How do you grip a surface where acidic side chains, which are costly to pull out of water, sit among hydrophobic groups and the backbone of a strand? That is the problem this site on an AsnC family protein from Pelagimonas varians poses for our nanobody. Every structure and outcome here is a computer prediction, and none comes from an experiment.

Here is the target: MTCLFVQIQCRPGTTYKVADEIALREFHSELYSTSGQYELLMKLYVPEDEDVGKYINAKLMDIDGIERTFTTLTFKAF

And here is the starting nanobody: QVKLEESGGGSVQTGGSLRLTCAASGRTDRIASVGWFRQAPGKEREFVSGINVLGIATGYADSVKGRFTISRDNAKNTVDLQMNSLKPEDTAIYYCAATFPISVRPREELIQYWGQGTQVTVSS

This is the structural model for those sequences.
């Protein structure tokens, strides 16, 4: 399993709706509301043999309100 | 800080109903998830139900789906667990739990605030 962090930018007024939909899907490890250019920060684990971009898109692509995402791969925990 | 107080526990016969209430006070702006955990004698504490208090999403353990309903009342700052069709295996101490991450199934290791617990006893 590869640990990923995904920052999610939401249309104004949709952040809590987007958060609800992600919470119901239960594929993530942790979900936070954040300040800055992105409204949500998600932690998840992806199988090592998966294409990360395709995996993330498949999990999120039909959620109304998401404008963009930024995915950070991790290599090692210290 | 956040204080959680449970109420509504008690004894009931198999097939009965109980309603638990968790009242939150203090810095409740510091939490986004409220849930219920339970612990039967000699067993590990287990997740029962959770709610995203910033939205409407809810989650349930498989063992209680269809029998238990979690809801919130923003005016009273409370979260309720309606327990129907109770079974002897539902006998446990029920704990209200709250945490900062958004979830309908908060993990026990991330829980920041626990209530004192309320006993639910279901007799045959």
């Amino acid at each position: 399993m590869t640990c990923l962090f995904v920052q999610i930018q939401c249309r104004p007024g949709t952040t809590y709706k987007v958060a609800d939909e992600i919470a119901l899907r239960e594929f993530h490890s942790e979900l936070y509301s954040t300040s800055g250019q992105y409204e949500l920060l998600m932690k998840l684990y992806v199988p090592e043999d998966e294409d990360v971009g395709k995996y993330i898109n498949a999990k999120l692509m039909d959620i109304d309100g998401i404008e963009r995402t930024f995915t950070t791969l991790t290599f090692k925990a210290f | 800080q956040v204080k959680l107080e449970e109420s509504g526990g008690g004894s009931v016969q198999t097939g009965g109903s109980l309603r638990l209430t968790c009242a939150a006070s203090g810095r409740t702006d510091r939490i986004a998830s409220v849930g219920w955990f339970r612990q039967a004698p000699g067993k590990e504490r287990e997740f029962v139900s959770g709610i995203n208090v910033l939205g409407i999403a809810t989650g349930y353990a498989d063992s209680v789906k269809g029998r238990f309903t979690i809801s919130r009342d923003n005016a009273k700052n409370t979260v309720d667990l309606q327990m129907n069709s109770l079974k002897p295996e539902d006998t446990a101490i029920y704990y209200c739990a709250a945490t900062f991450p958004i979830s309908v199934r908060p993990r026990e290791e991330l829980i920041q605030y626990w209530g004192q617990g309320t006993q639910v006893t279901v007799s045959s």

We number each chain sequentially, without an antibody scheme. The binder's CDR2 loop meets the target helix around Asp20, while CDR3 lies along the strand carrying Leu31 and Tyr32. Each mutant is compared with its parent, the best design so far.

## Mutant 1: I102F

Binder Ile102 rests against target Leu31, and their backbones share a hydrogen bond. With phenylalanine here, the nanobody is predicted to bind more weakly, so we keep the parent. No reliable pose emerges; perhaps this interface cannot accommodate the ring.

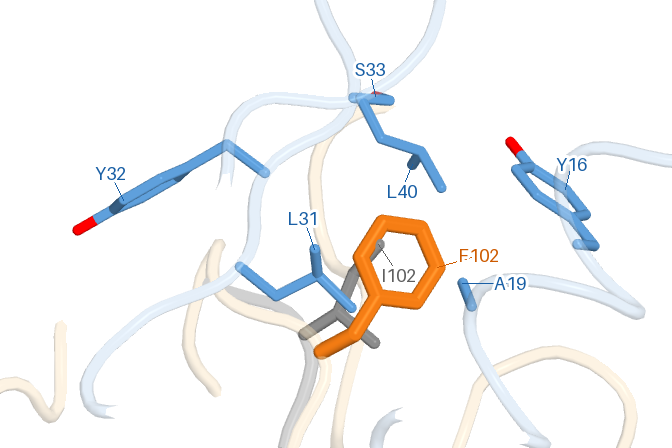
I102F, with the old side chain gray, the new one orange, and target residues, including Leu31 and Tyr32, blue. Here and below, any dashes link polar atoms that lie close in one sampled model; a bond that most other predictions lack is treated as absent in the text.

## Mutant 2: F100V+I102N+R105H

In CDR3, Phe100 touches target Tyr32, Ile102 holds target Leu31, and Arg105 forms a salt bridge with target Glu26. Replace all three, and the modelled interaction gets much weaker. The binder's placement becomes uncertain, and lost hydrophobic surface or lost charge could be responsible.

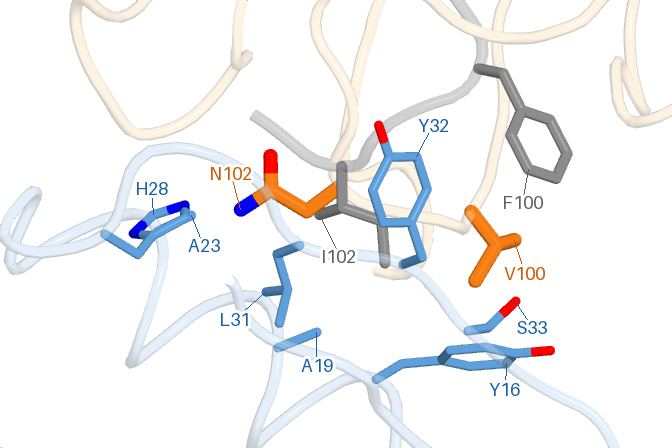
I102N and F100V near target Leu31 and Tyr32.

## Mutant 3: F100Y

Now we add a hydroxyl to binder Phe100, which leans on target Tyr32. Predicted binding is essentially unchanged, and the parent stays. Tyrosine makes the same contact, suggesting that the hydroxyl adds little.

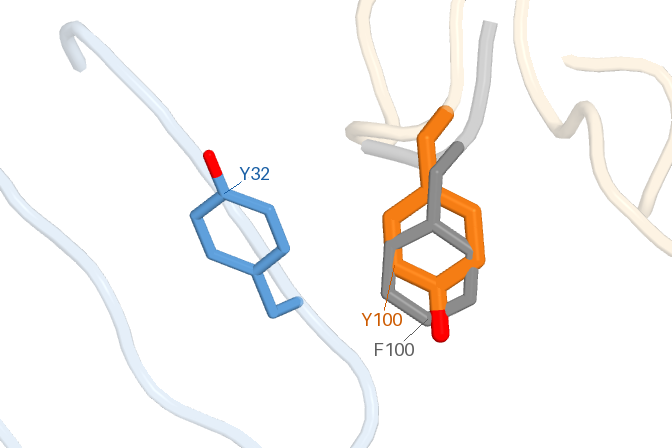
F100Y beside target Tyr32.

## Mutant 4: A57Y

Binder Ala57 sits against target Asp20 and Leu24, with its backbone hydrogen-bonded to the aspartate. The tyrosine mutant is expected to be a far weaker binder. It finds no dependable pose, plausibly because there is little room against the helix.

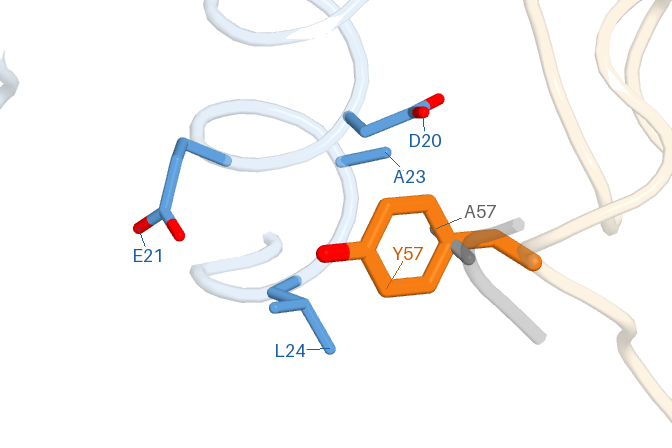
A57Y with target Asp20, Glu21, Ala23 and Leu24.

## Mutant 5: I102A

What if we trim Ile102, the partner of target Leu31, to alanine? The modelled interaction gets much weaker, and the pose is unresolved. Alanine could offer the same backbone hydrogen bond, so side-chain packing probably matters here.

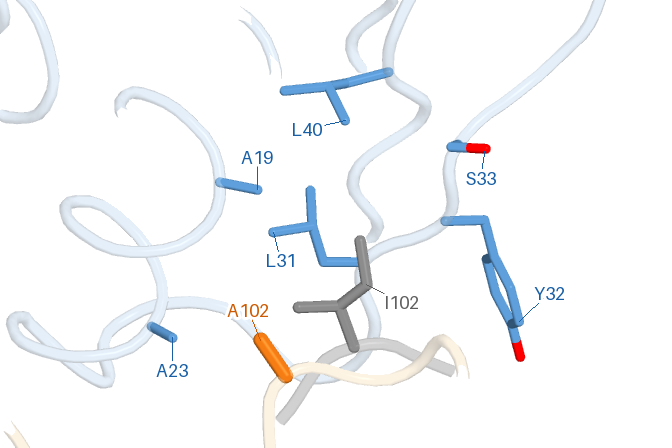
I102A near target Ala19, Leu31 and Tyr32.

## Mutant 6: I56G

Binder Ile56 hydrogen-bonds to target Asp20 through its backbone. Removing the side chain leaves predicted binding about level, so the starting design remains our parent. Gly56 only grazes Asp20, while binder Ile102 gains contact with target Tyr32. The side chain at 56 seems dispensable.

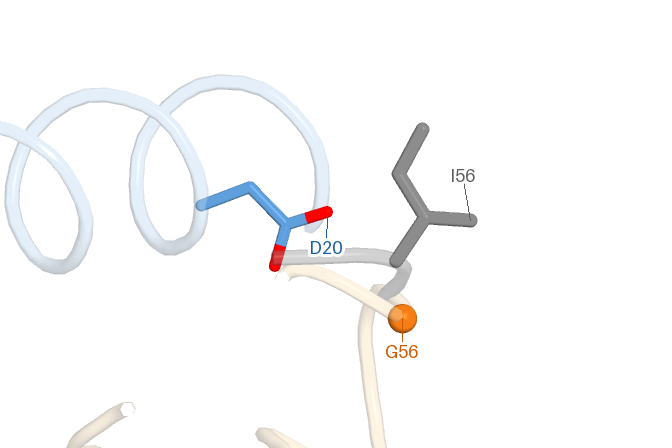
I56G beside target Asp20.

## Mutant 7: N52V

Binder Asn52 also hydrogen-bonds to target Asp20, and we swap it for valine. This mutant is predicted to bind more tightly and becomes the parent. Yet Val52 merely brushes target Asp20 and Ala23, and binder Phe100 loosens its contact with target Tyr32. The contacts don't explain the gain, though valine may cost less to take out of water.

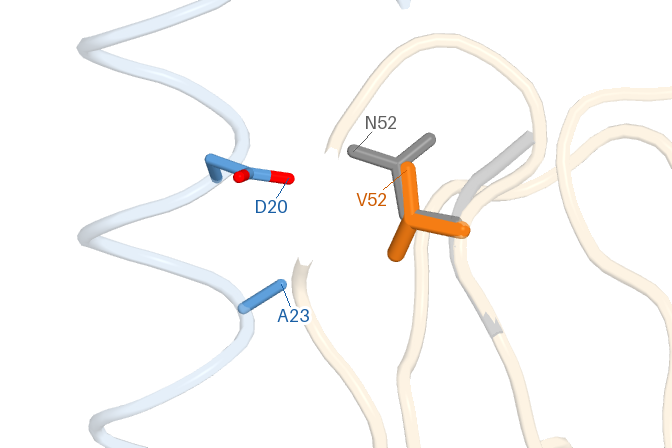
N52V with target Asp20 and Ala23.

## Mutant 8: L54M+G55P+P101I

Binder Leu54 touches target Tyr16, Gly55 skims target Asp20, and Pro101 lies against target Tyr32. With all three changed, the nanobody is predicted to bind far more weakly and cannot be placed with confidence. Proline might distort CDR2, but we can't single out any mutation.

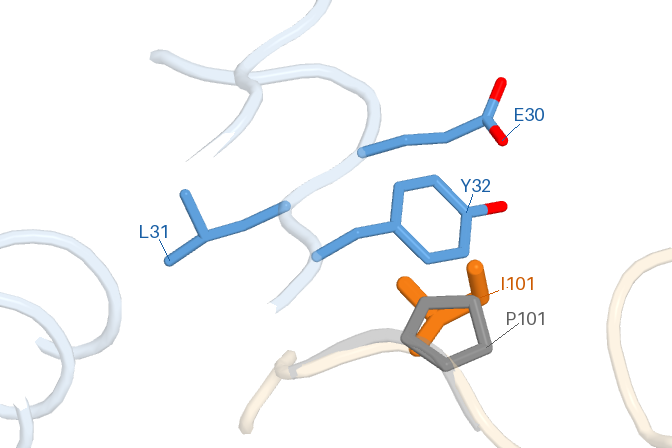
P101I, overlaid on the parent's pose, with target Glu30, Leu31 and Tyr32.

## Mutant 9: P101T

Next, Pro101 alone, resting on target Tyr32, becomes threonine. The modelled interaction gets stronger, and we carry the mutation forward. Thr101 keeps that contact and hydrogen-bonds to the backbone of target Leu31, while the backbone of binder Ile102 gains a bond to target His28. A hydroxyl probably suits the strand's edge, where proline has no donor to offer.

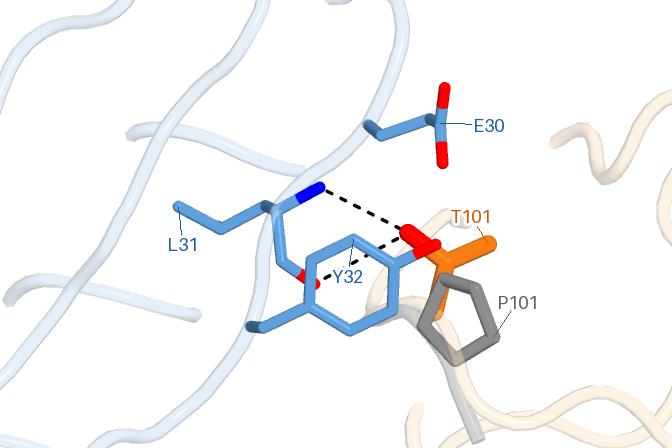
P101T alongside target Glu30, Leu31 and Tyr32.

## Mutant 10: I102Q

Binder Ile102 now nestles among target Ala19, Leu31 and Tyr32, with backbone bonds to His28 and Leu31. Glutamine here is expected to make a weaker binder. It keeps those bonds and adds one to the Ala19 backbone, but loses Tyr32. Elsewhere, binder Ala57 reaches target Ala23, and binder Arg107 releases the backbone of target Ser29. A polar amide seems a poor trade in this hydrophobic spot.

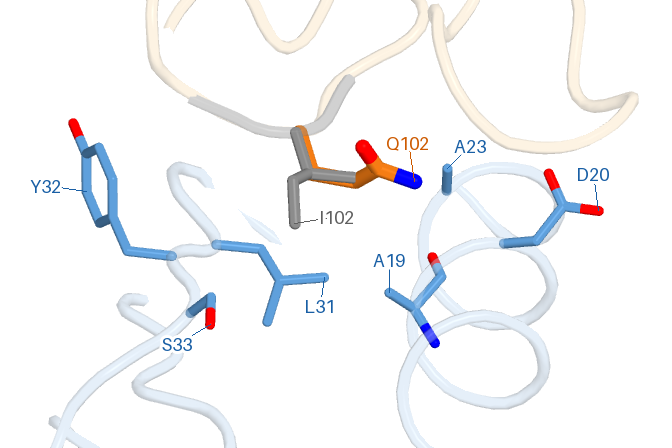
I102Q among target Ala19, Leu31 and Tyr32.

## Mutant 11: G55H+F100V+T101S

Binder Gly55 and Phe100 lightly touch target Asp20 and Tyr32, respectively, while Thr101 engages target Leu31 and Tyr32. The triple mutant is predicted to bind more weakly. Ser101 preserves threonine's contacts, Val100 meets Tyr32, and His55 lies against target Tyr16 and Asp20, hydrogen-bonding to the latter. However, binder Ala57 loses its backbone bond to Asp20. That may be the cost, though no mutation is isolated.

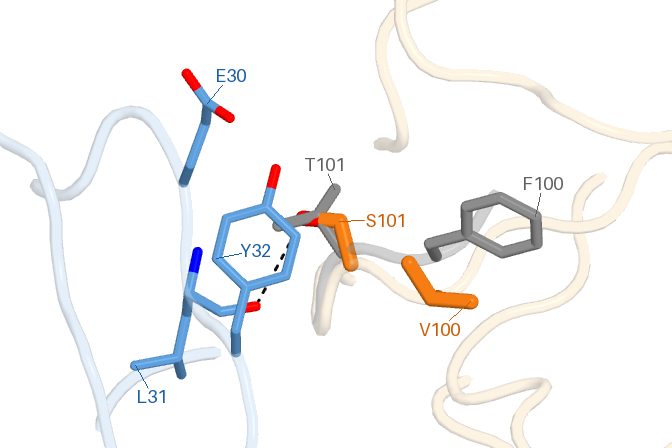
T101S and F100V with target Glu30, Leu31 and Tyr32.

## Mutant 12: I102F

We return to phenylalanine in place of Ile102, which contacts target Ala19, Leu31 and Tyr32 in a parent carrying N52V+P101T. This time the mutant is predicted to bind more tightly, and it becomes the parent. The ring keeps those partners and reaches target Tyr16 and Ser33, with the backbone bonds intact. So the same mutation has opposite effects in different backgrounds. Presumably one or both earlier changes position the loop so that the ring fits.

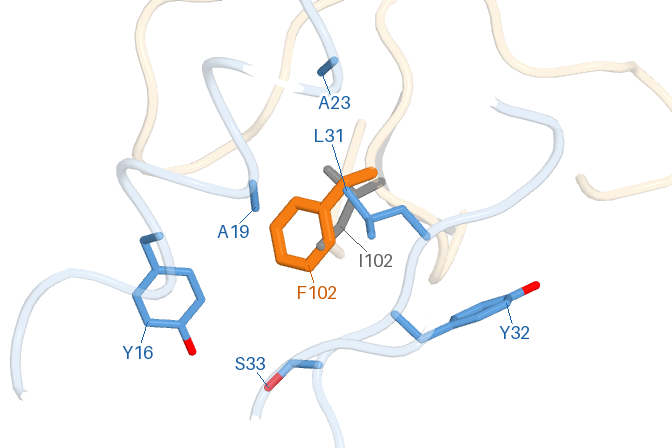
I102F amid target Tyr16, Ala19, Leu31, Tyr32 and Ser33.

## Mutant 13: I56T

Binder Ile56, whose backbone bonds to target Asp20, becomes threonine. The modelled interaction holds steady, and we keep the parent. Thr56 adds a side-chain hydrogen bond to Asp20, and binder Ala57 settles against that residue. The new bond may only repay the cost of displacing water.

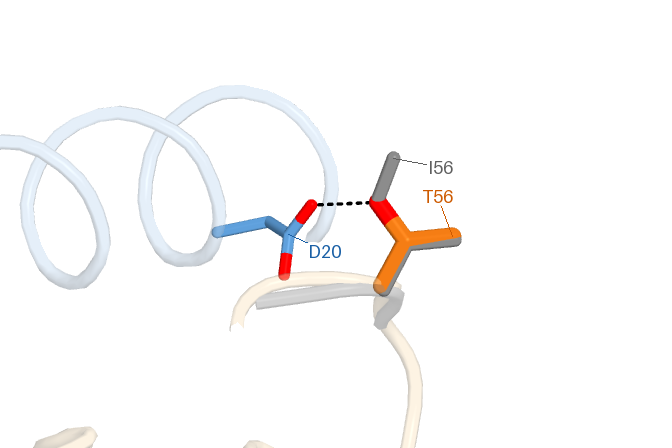
I56T next to target Asp20.

## Mutant 14: L54R+I56T+T101S

Binder Leu54 currently has no lasting contact, Ile56 bonds to target Asp20, and Thr101 holds target Leu31 and Tyr32. This combination is expected to be a stronger binder, so all three mutations go forward. Arg54 lies against target Tyr16 and hydrogen-bonds to it, Thr56 adds its bond to Asp20, and Ser101 keeps threonine's contacts. Arginine is a tempting explanation, but we never see its effect alone.

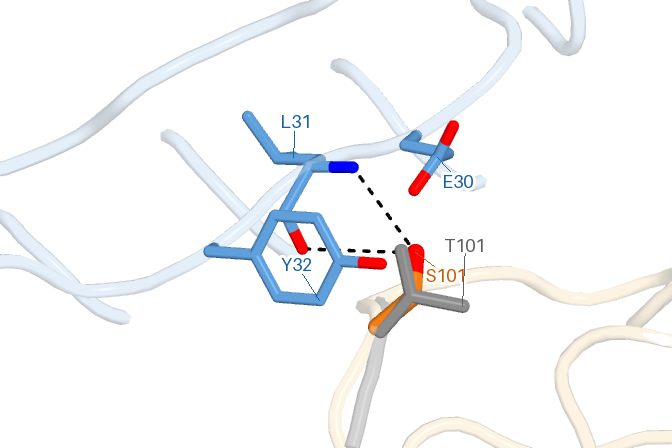
T101S beside target Glu30, Leu31 and Tyr32.

## Mutant 15: S101P

Binder Ser101 bonds to the backbone of target Leu31 and touches Tyr32. Restore proline, and the modelled interaction gets far weaker. The Tyr32 contact survives and binder Ala57 picks up target Ala23, but the Leu31 bond disappears, as does the bond from binder Arg54 to target Tyr16. This supports the idea that a hydroxyl at 101 helps anchor the loop.

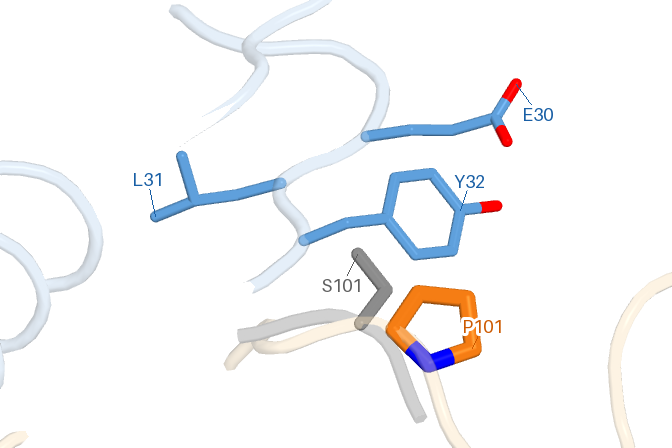
S101P with target Glu30, Leu31 and Tyr32.

## Mutant 16: S103F

Binder Ser103 makes only glancing contact with target Ala23 and His28. Given phenylalanine, the nanobody is predicted to bind much more weakly. There is no trustworthy pose to inspect, but light contact need not mean spare room, and the ring may crowd the target.

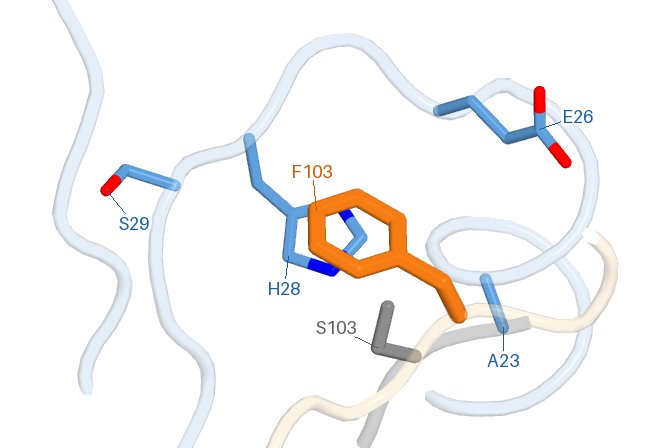
S103F near target Ala23, Glu26, His28 and Ser29.

## Mutant 17: T56I

Binder Thr56 bonds to target Asp20 through both backbone and side chain. Reverting to isoleucine makes little difference to predicted binding, and the parent keeps threonine. Only the backbone bond remains, again suggesting that this hydroxyl is optional.

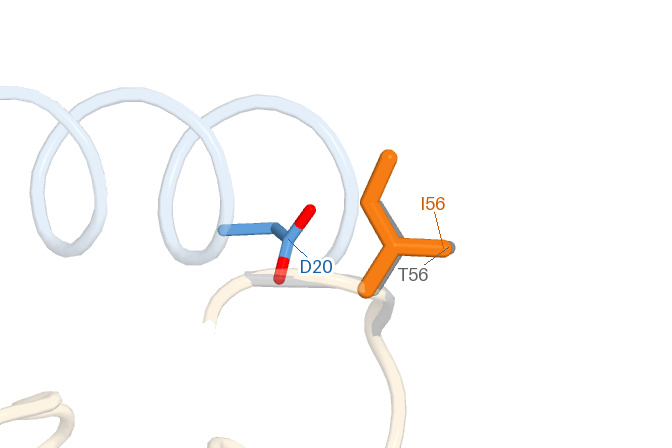
T56I beside target Asp20.

## Mutant 18: A32G+V52N+S101A

The binder's Ala32, in CDR1, has no consistent contact, Val52 brushes target Asp20 and Ala23, and Ser101 engages target Leu31 and Tyr32. This mutant is expected to be a much weaker binder, and its pose is uncertain. Losing the valine and the hydroxyl fits our earlier results, but we can't apportion the effect.

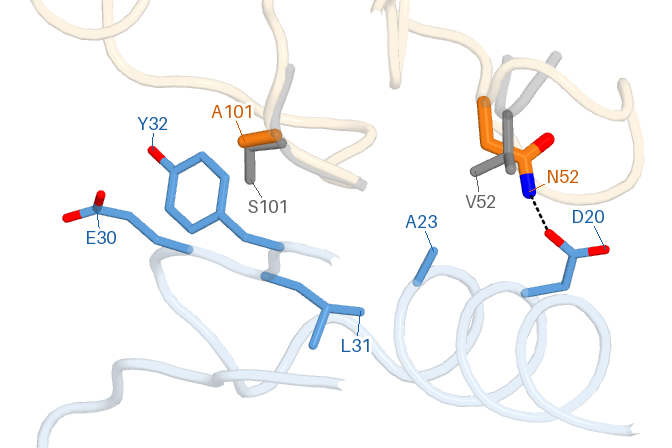
S101A and V52N with target Asp20, Ala23, Leu31 and Tyr32.

## What the predictions favor

Our best design is mutant 14, which carries N52V+L54R+I56T+P101S+I102F. It has a confidently modelled interface and is predicted to bind far more tightly than the start.

Here is its sequence: QVKLEESGGGSVQTGGSLRLTCAASGRTDRIASVGWFRQAPGKEREFVSGIVVRGTATGYADSVKGRFTISRDNAKNTVDLQMNSLKPEDTAIYYCAATFSFSVRPREELIQYWGQGTQVTVSS

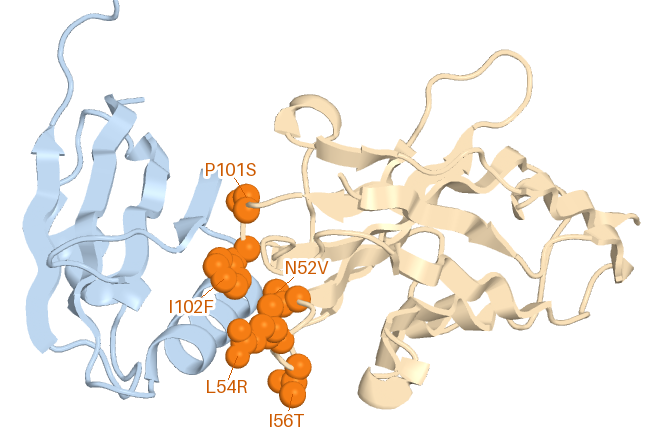
The final complex, with the target pale blue, the binder pale orange and the changed side chains as orange spheres.

So what does this target want? In CDR3, the predictions favor a small hydroxyl side chain at 101, bonded to the backbone of target Leu31. At 102 they favor a substantial hydrophobic group between helix and strand, with phenylalanine beating isoleucine only in the background carrying N52V+P101T. Either phenylalanine or tyrosine serves at 100. Binder Arg105 and Arg107 pair with target Glu26 and Glu30, flanked by packing from binder Val104 and Leu110, though none of these is tested alone.

In CDR2, the predictions favor valine over asparagine at 52, along with backbone hydrogen bonding to target Asp20. Arginine at 54 may help by engaging target Tyr16, and position 56 is permissive. They argue against bulky rings at 57 and 103, proline at 101, and a tiny or polar side chain at 102.